Designing a nanobody against a bacterial DUF433 domain-containing protein

The site on this bacterial DUF433 domain-containing protein poses a problem of mixed chemistry. Its helices and loops place acidic aspartates and basic arginines among methionines, tyrosines and a proline. A binder has to cover nonpolar surface while accommodating charges that are costly to take out of water.

Target sequence: MATAGEADLSRITVVPGQRSGQPCIRGLRVTVWDVLDMLASGMTEDEILRDYPYLEKADFPAVYAYASQTGRERILR

Starting nanobody (VHH): EVQLLESGGGLVQPGGSLRLSCAASGFIVRFKPMSWVRQAPGKGPEWVSGIEAFDGITYYADSVKGRFTISRDNSKNTLYLQMNSLRAEDTAVYYCARVRDPELLLTPASDYRGQGTLVTVSS

Modelled complex:
Amino acid sequence: MATAGEADLSRITVVPGQRSGQPCIRGLRVTVWDVLDMLASGMTEDEILRDYPYLEKADFPAVYAYASQTGRERILR
Amino acid sequence: EVQLLESGGGLVQPGGSLRLSCAASGFIVRFKPMSWVRQAPGKGPEWVSGIEAFDGITYYADSVKGRFTISRDNSKNTLYLQMNSLRAEDTAVYYCARVRDPELLLTPASDYRGQGTLVTVSS
């Protein structure tokens, strides 16, 4: 498990046929984008973990790192 | 406080159509798997249709496939069930349900459901 300030990108998985091949969290049917949408709606990480107990605290830095990297690539395309 | 309020039920002739609505409050509908479950008099609950959180991929019981359409309007935080080509066997109380575990979406299981709206299909 990554320490504070480190993101474990291995937590982000892509499985053909799952969520149309979108990046998911540890093989779960929850995408990086779903997590970001929940945060954008005003939910906190703790509220998300309460509602989705199969998610873990360490999933969030992985989501942020993945989204930051992917977002810059989309702009360049 | 989570609340689900179904409406749109009524008496309709065979072959007719109804649209059920489910107004949700206390949570955002797009973030949760949602389903419709029905219960005919004297029978156990029967799963009818489900919609996944976020992407909104839809699923239907074989008995309603091709006749019913589940949808949601995220701007109104409302779930719908469009029912066409209604038959006598569709007579039931219809419940809007929020699903806790996405793996249970195709089952009658729920963590919250409304009080239901009665649909009666009769000549």

Residues are numbered sequentially along each chain, not by an antibody scheme. All structures here are computed rather than measured, as is every verdict on whether a mutation helps, harms or leaves binding alone.

At the start, the binder uses all three recognition loops (CDRs). In CDR1, Arg30 pairs with target Asp37, Phe31 lies against the patch around target Met38, and Lys32 rests on target Tyr52. In CDR2, Glu52 and Asp55 pair with target arginines, while Phe54 meets a target helix. In CDR3, Pro102 touches target Tyr54. Each round mutates the working design, meaning the best so far, and is compared with it.

Round 1. Problem: What does D55L in CDR2 do? Solution: Predicted binding is weaker, so Asp55 stays. The binder's aspartate lies against target Arg19 and forms a salt bridge with it. The mutant cannot be placed reliably, but leucine has no charge to offer that arginine, which probably explains the loss.

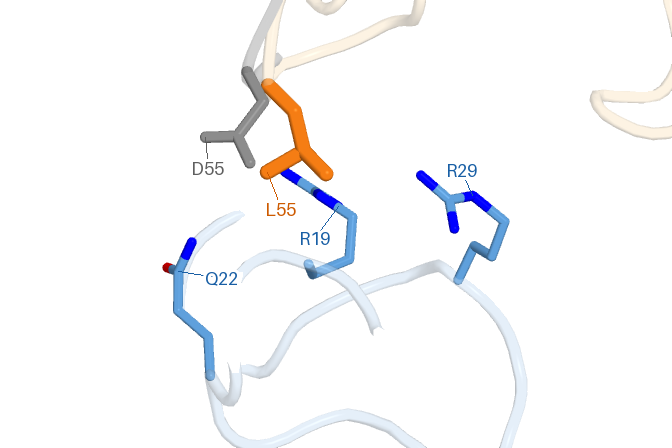
D55L, overlaid on the earlier design's pose near target Arg19, Gln22 and Arg29, with the old side chain gray, the new one orange and target residues blue. These views use one predicted model apiece and draw its polar contacts as dashes; some don't hold up in repeat predictions, and the text doesn't count them.

Round 2. Problem: How does F31I in CDR1 fare? Solution: It is predicted to impair binding and is dropped. The binder's Phe31 nestles against target Asp37, Met38, Ser41 and Met43, while its backbone hydrogen-bonds to target Tyr52. The mutant's pose is uncertain, but a smaller, branched side chain may cover this patch less well than a flat ring.

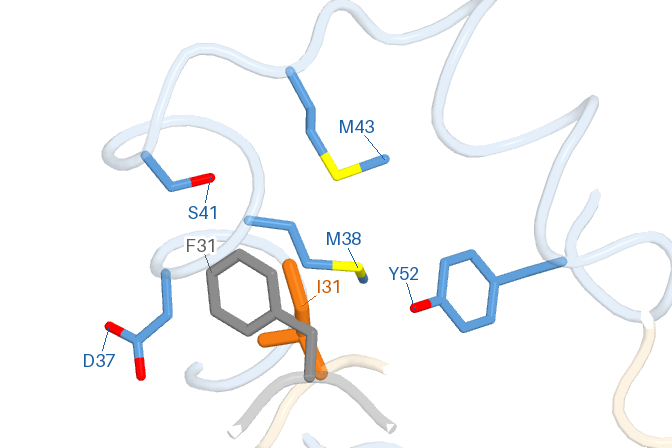
F31I among target Asp37, Met38, Ser41, Met43 and Tyr52.

Round 3. Problem: What follows from E52Y in CDR2? Solution: Predicted binding is about the same, and the working design keeps Glu52. The glutamate forms a salt bridge with target Arg29, whereas the tyrosine lies against that residue. Aromatic rings often associate with arginine, so one contact may compensate for the other.

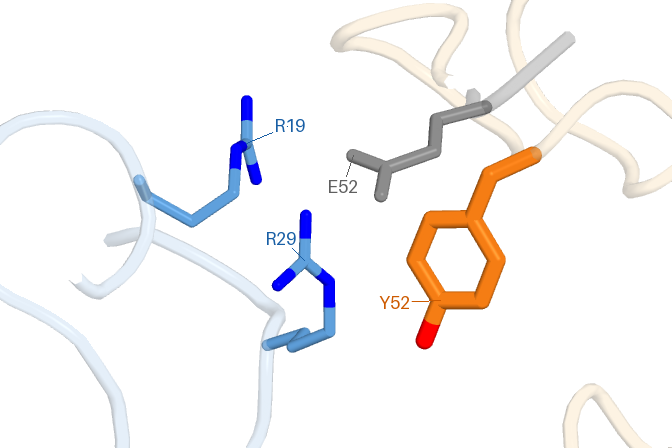
E52Y beside target Arg19 and Arg29.

Round 4. Problem: What happens when R30K in CDR1 joins E52W and F54Y in CDR2? Solution: Predicted binding is much weaker, and none is kept. The mutations alter the binder's partners for target Asp37 and Arg29, along with the ring that covers target Asp34 and Met38. No dependable pose emerges, and the blame cannot be assigned to any one mutation.

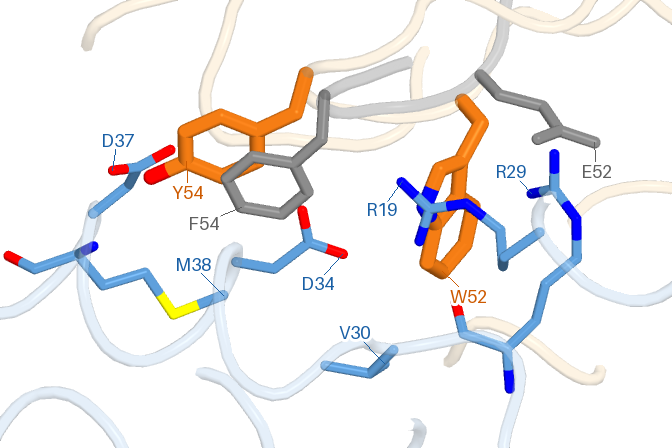
F54Y and E52W near target Arg19, Arg29, Asp34 and Met38.

Round 5. Problem: What about R30H and F31L in CDR1, with P102K in CDR3? Solution: The set is predicted to impair binding and is discarded. The original residues supply a salt bridge to target Asp37, a ring against the target's Met38 patch and a contact with target Tyr54. Any of these could suffer, but the mutant's placement is too uncertain to say which.

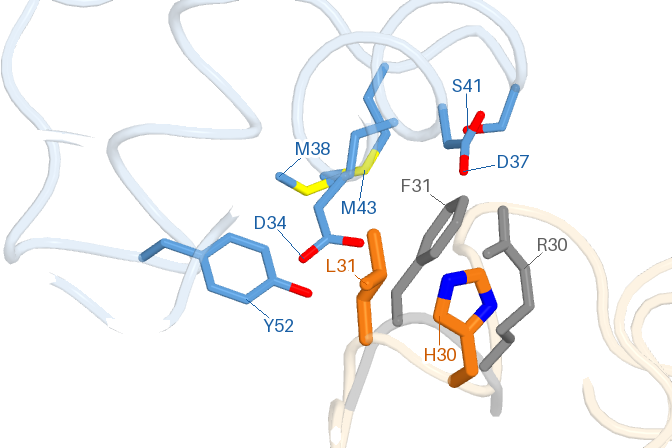
F31L and R30H near target Asp37, Met38, Ser41 and Met43.

Round 6. Problem: How does the design respond to F54N in CDR2? Solution: Predicted binding weakens, so the binder retains Phe54. Its ring rests on target Asp34 and Met38. The mutant has no trustworthy pose, though a small, polar asparagine is plausibly a poor replacement beside a methionine.

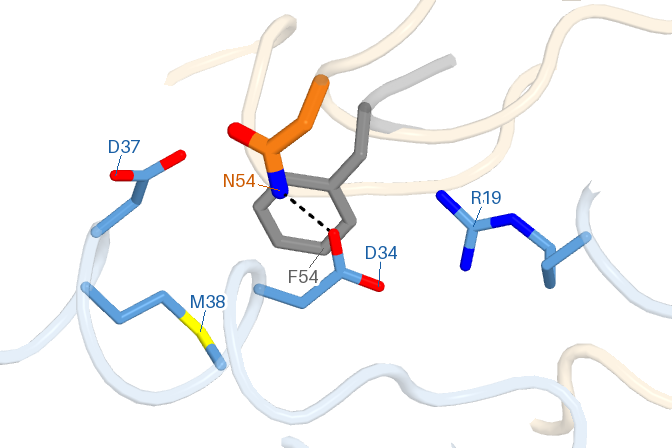
F54N with target Arg19, Asp34, Asp37 and Met38.

Round 7. Problem: What does K32Y in CDR1 do? Solution: Predicted binding is stronger, and Tyr32 enters the working design. The lysine leans on target Tyr52, whereas the new tyrosine lies against target Asp51 and hydrogen-bonds to it. The gain probably comes from combining a broad, rigid surface with a hydroxyl that suits a carboxylate.

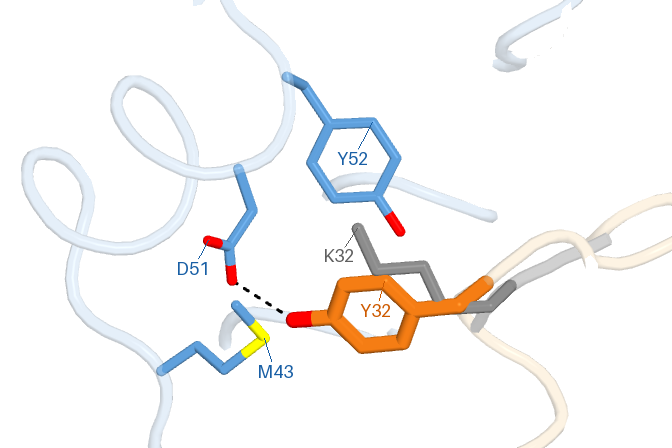
K32Y beside target Met43, Asp51 and Tyr52.

Round 8. Problem: How does D101F in CDR3 fare? Solution: It is predicted to improve binding and is carried forward. The aspartate has no lasting contact with the target, but phenylalanine settles against target Pro53 and Tyr54, whose rings are natural partners for it. Neighboring contacts may help too: binder Tyr32 now also meets target Tyr52, and binder Arg100 meets target Pro53.

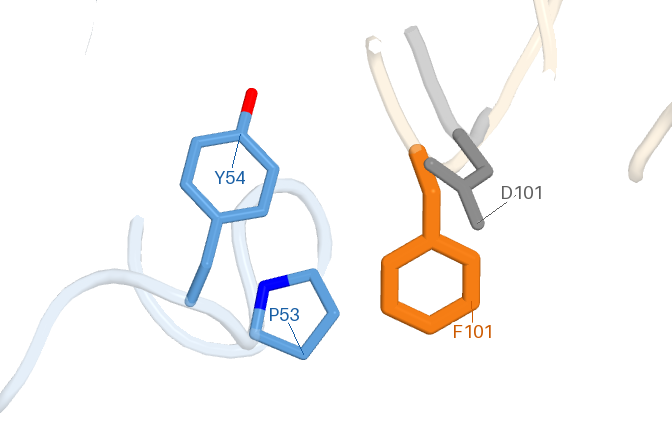
D101F beside target Pro53 and Tyr54.

Round 9. Problem: What comes of F54H in CDR2 with R100M and F101T in CDR3? Solution: Predicted binding is far weaker, and all three are dropped. Histidine still touches target Asp34 and Met38 and adds a hydrogen bond to target Tyr52. However, binder Met100 only grazes target Asp51, and Thr101 finds no regular partner. Losing their predecessors' contacts with target Pro53 and Tyr54 is a plausible cause, although no mutation is isolated here.

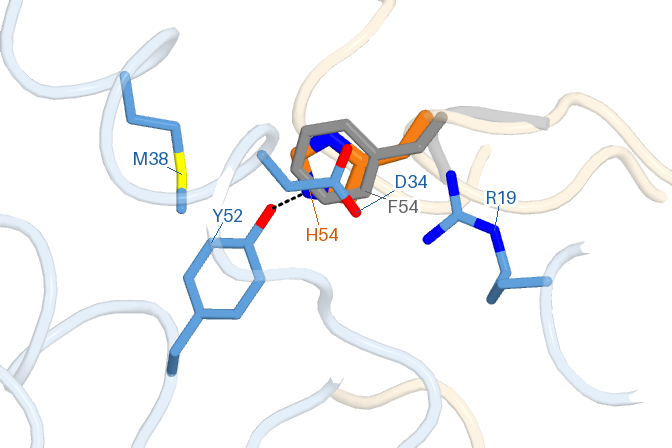
F54H with target Arg19, Asp34, Met38 and Tyr52.

Round 10. Problem: What is the effect of E52M in CDR2? Solution: Binding is predicted to weaken, so Glu52 remains. Methionine gives up the salt bridge to target Arg29 without a stable replacement, and binder Arg100 loses touch with target Pro53. Since tyrosine is tolerated in round 3, engaging the arginine may matter more than carrying a charge.

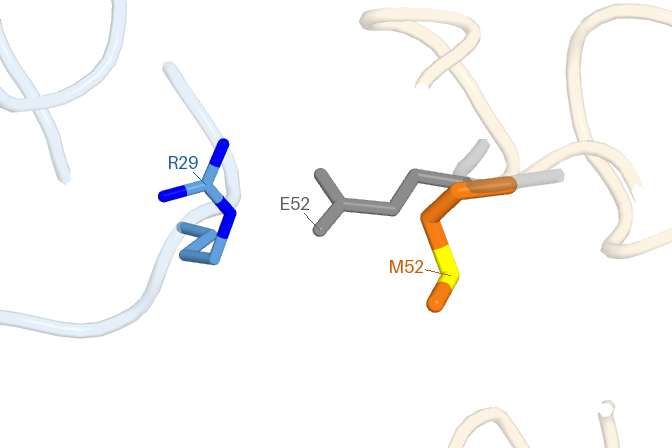
E52M beside target Arg29.

Round 11. Problem: What does R98H in CDR3 do? Solution: It is predicted to impair binding and is set aside. In the working design, Arg98 forms a salt bridge with target Asp51. Histidine, shorter and mostly neutral, makes no persistent contact. Binder Arg100 shifts from target Pro53 to Asp51, apparently without making up the loss.

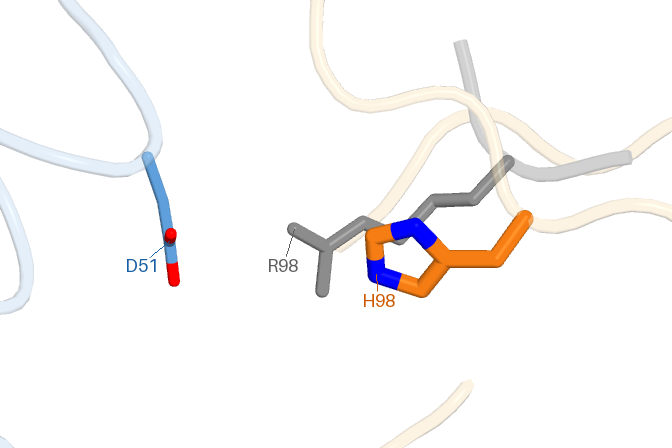
R98H beside target Asp51.

Round 12. Problem: How does E52D in CDR2 fare? Solution: Predicted binding is weaker, and the binder keeps Glu52. Aspartate preserves the charge but loses the salt bridge to target Arg29 and holds no other steady contact. Being one methylene shorter, it probably lacks the reach.

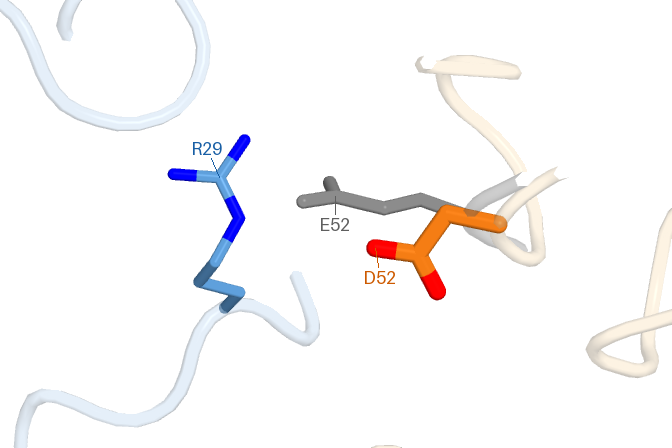
E52D beside target Arg29.

Round 13. Problem: What happens with I28Q in CDR1 plus V99I and S110A in CDR3? Solution: Predicted binding is stronger, and all three join the working design. Binder position 28 only brushes target Ser41 before and after, and positions 99 and 110 never engage the target consistently. Elsewhere, binder Phe54 gains contact with target Tyr52, while binder Arg30 loses its salt bridge to target Asp37. These contacts do not clearly explain the gain, and no single mutation can take the credit.

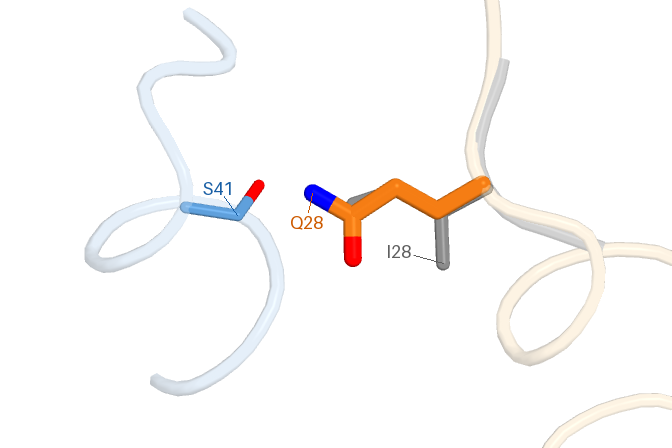
I28Q beside target Ser41.

Round 14. Problem: What follows from P102E in CDR3? Solution: It is predicted to impair binding severely, so Pro102 stays. Proline sits against target Tyr54, which glutamate hardly reaches, and the salt bridge from binder Arg98 to target Asp51 also disappears. Proline may both provide a nonpolar face and hold the loop in shape.

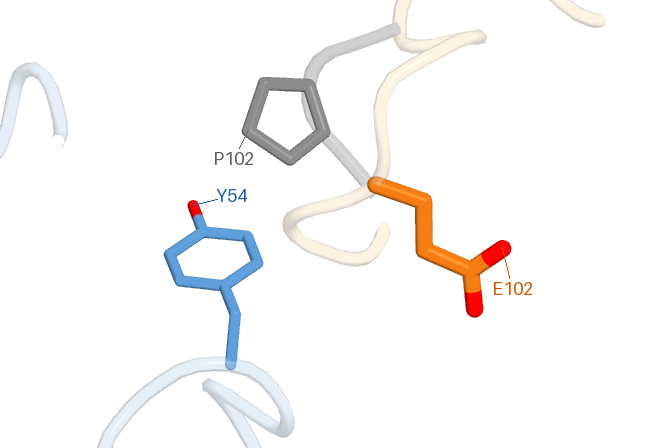
P102E beside target Tyr54.

Round 15. Problem: What is the effect of F31Y in CDR1? Solution: Predicted binding is much weaker, and Phe31 is retained. Tyrosine preserves the contacts with target Met38 and Ser41 and the backbone hydrogen bond to target Tyr52. It gains a hydrogen bond to the backbone of target Asp37, but no longer packs against that residue or target Met43. The hydroxyl may displace the ring, costing more than the new bond returns.

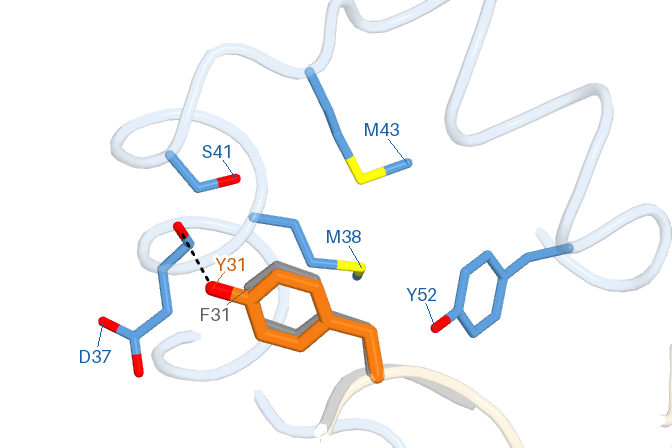
F31Y among target Asp37, Met38, Ser41, Met43 and Tyr52.

Round 16. Problem: How does the design respond to F31S in CDR1? Solution: Predicted binding is far weaker, leaving the working design unchanged. The mutant cannot be positioned with confidence. Serine is probably too small and polar to replace the ring against target Asp37, Met38, Ser41 and Met43.

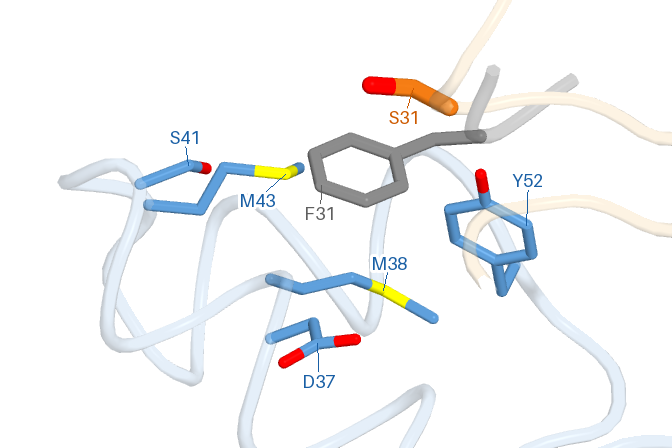
F31S among target Asp37, Met38, Ser41, Met43 and Tyr52.

The best design overall carries I28Q, K32Y, V99I, D101F and S110A. Its predicted binding is far stronger than that of the starting nanobody, and its interface is modelled with confidence.

Final sequence: EVQLLESGGGLVQPGGSLRLSCAASGFQVRFYPMSWVRQAPGKGPEWVSGIEAFDGITYYADSVKGRFTISRDNSKNTLYLQMNSLRAEDTAVYYCARIRFPELLLTPAADYRGQGTLVTVSS

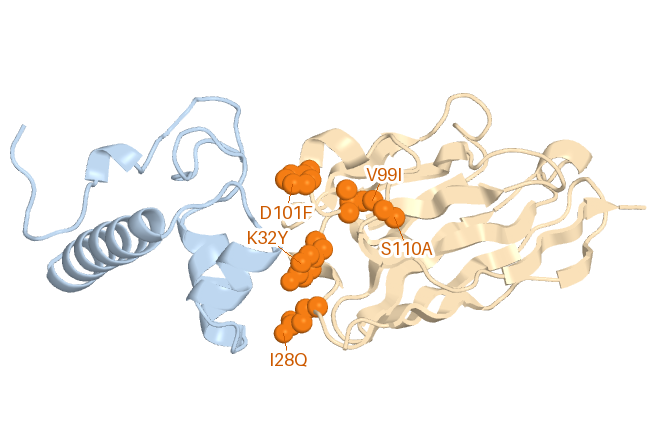
The whole final complex, with the target pale blue, the binder pale orange and side chains that differ from the start as orange spheres.

What does this target want from a binder? The predictions favor rings over its nonpolar surfaces. In the final model, binder Phe31 covers the patch around target Met38 and Met43, and binder Phe54 lies against target Val30, Asp34, Met38 and Tyr52. Binder Phe101 and Pro102 meet target Pro53 and Tyr54, respectively.

Around these rings, the predictions favor polar side chains long enough to reach their partners. Binder Tyr32 and Arg98 share target Asp51, and binder Asp55 pairs with target Arg19 and Arg29. Binder Glu52 also pairs with that Arg29, though tyrosine does about as well in the starting design. Binder Arg100 touches target Pro53 and hydrogen-bonds to the backbone of target Arg50, but is never tested alone.

The predictions argue against isoleucine, serine or even tyrosine at binder position 31, methionine or aspartate at 52, asparagine at 54, leucine at 55, histidine at 98 and glutamate at 102. In these models, keeping a charge or adding a hydrogen bond is not enough when the side chain loses its fit.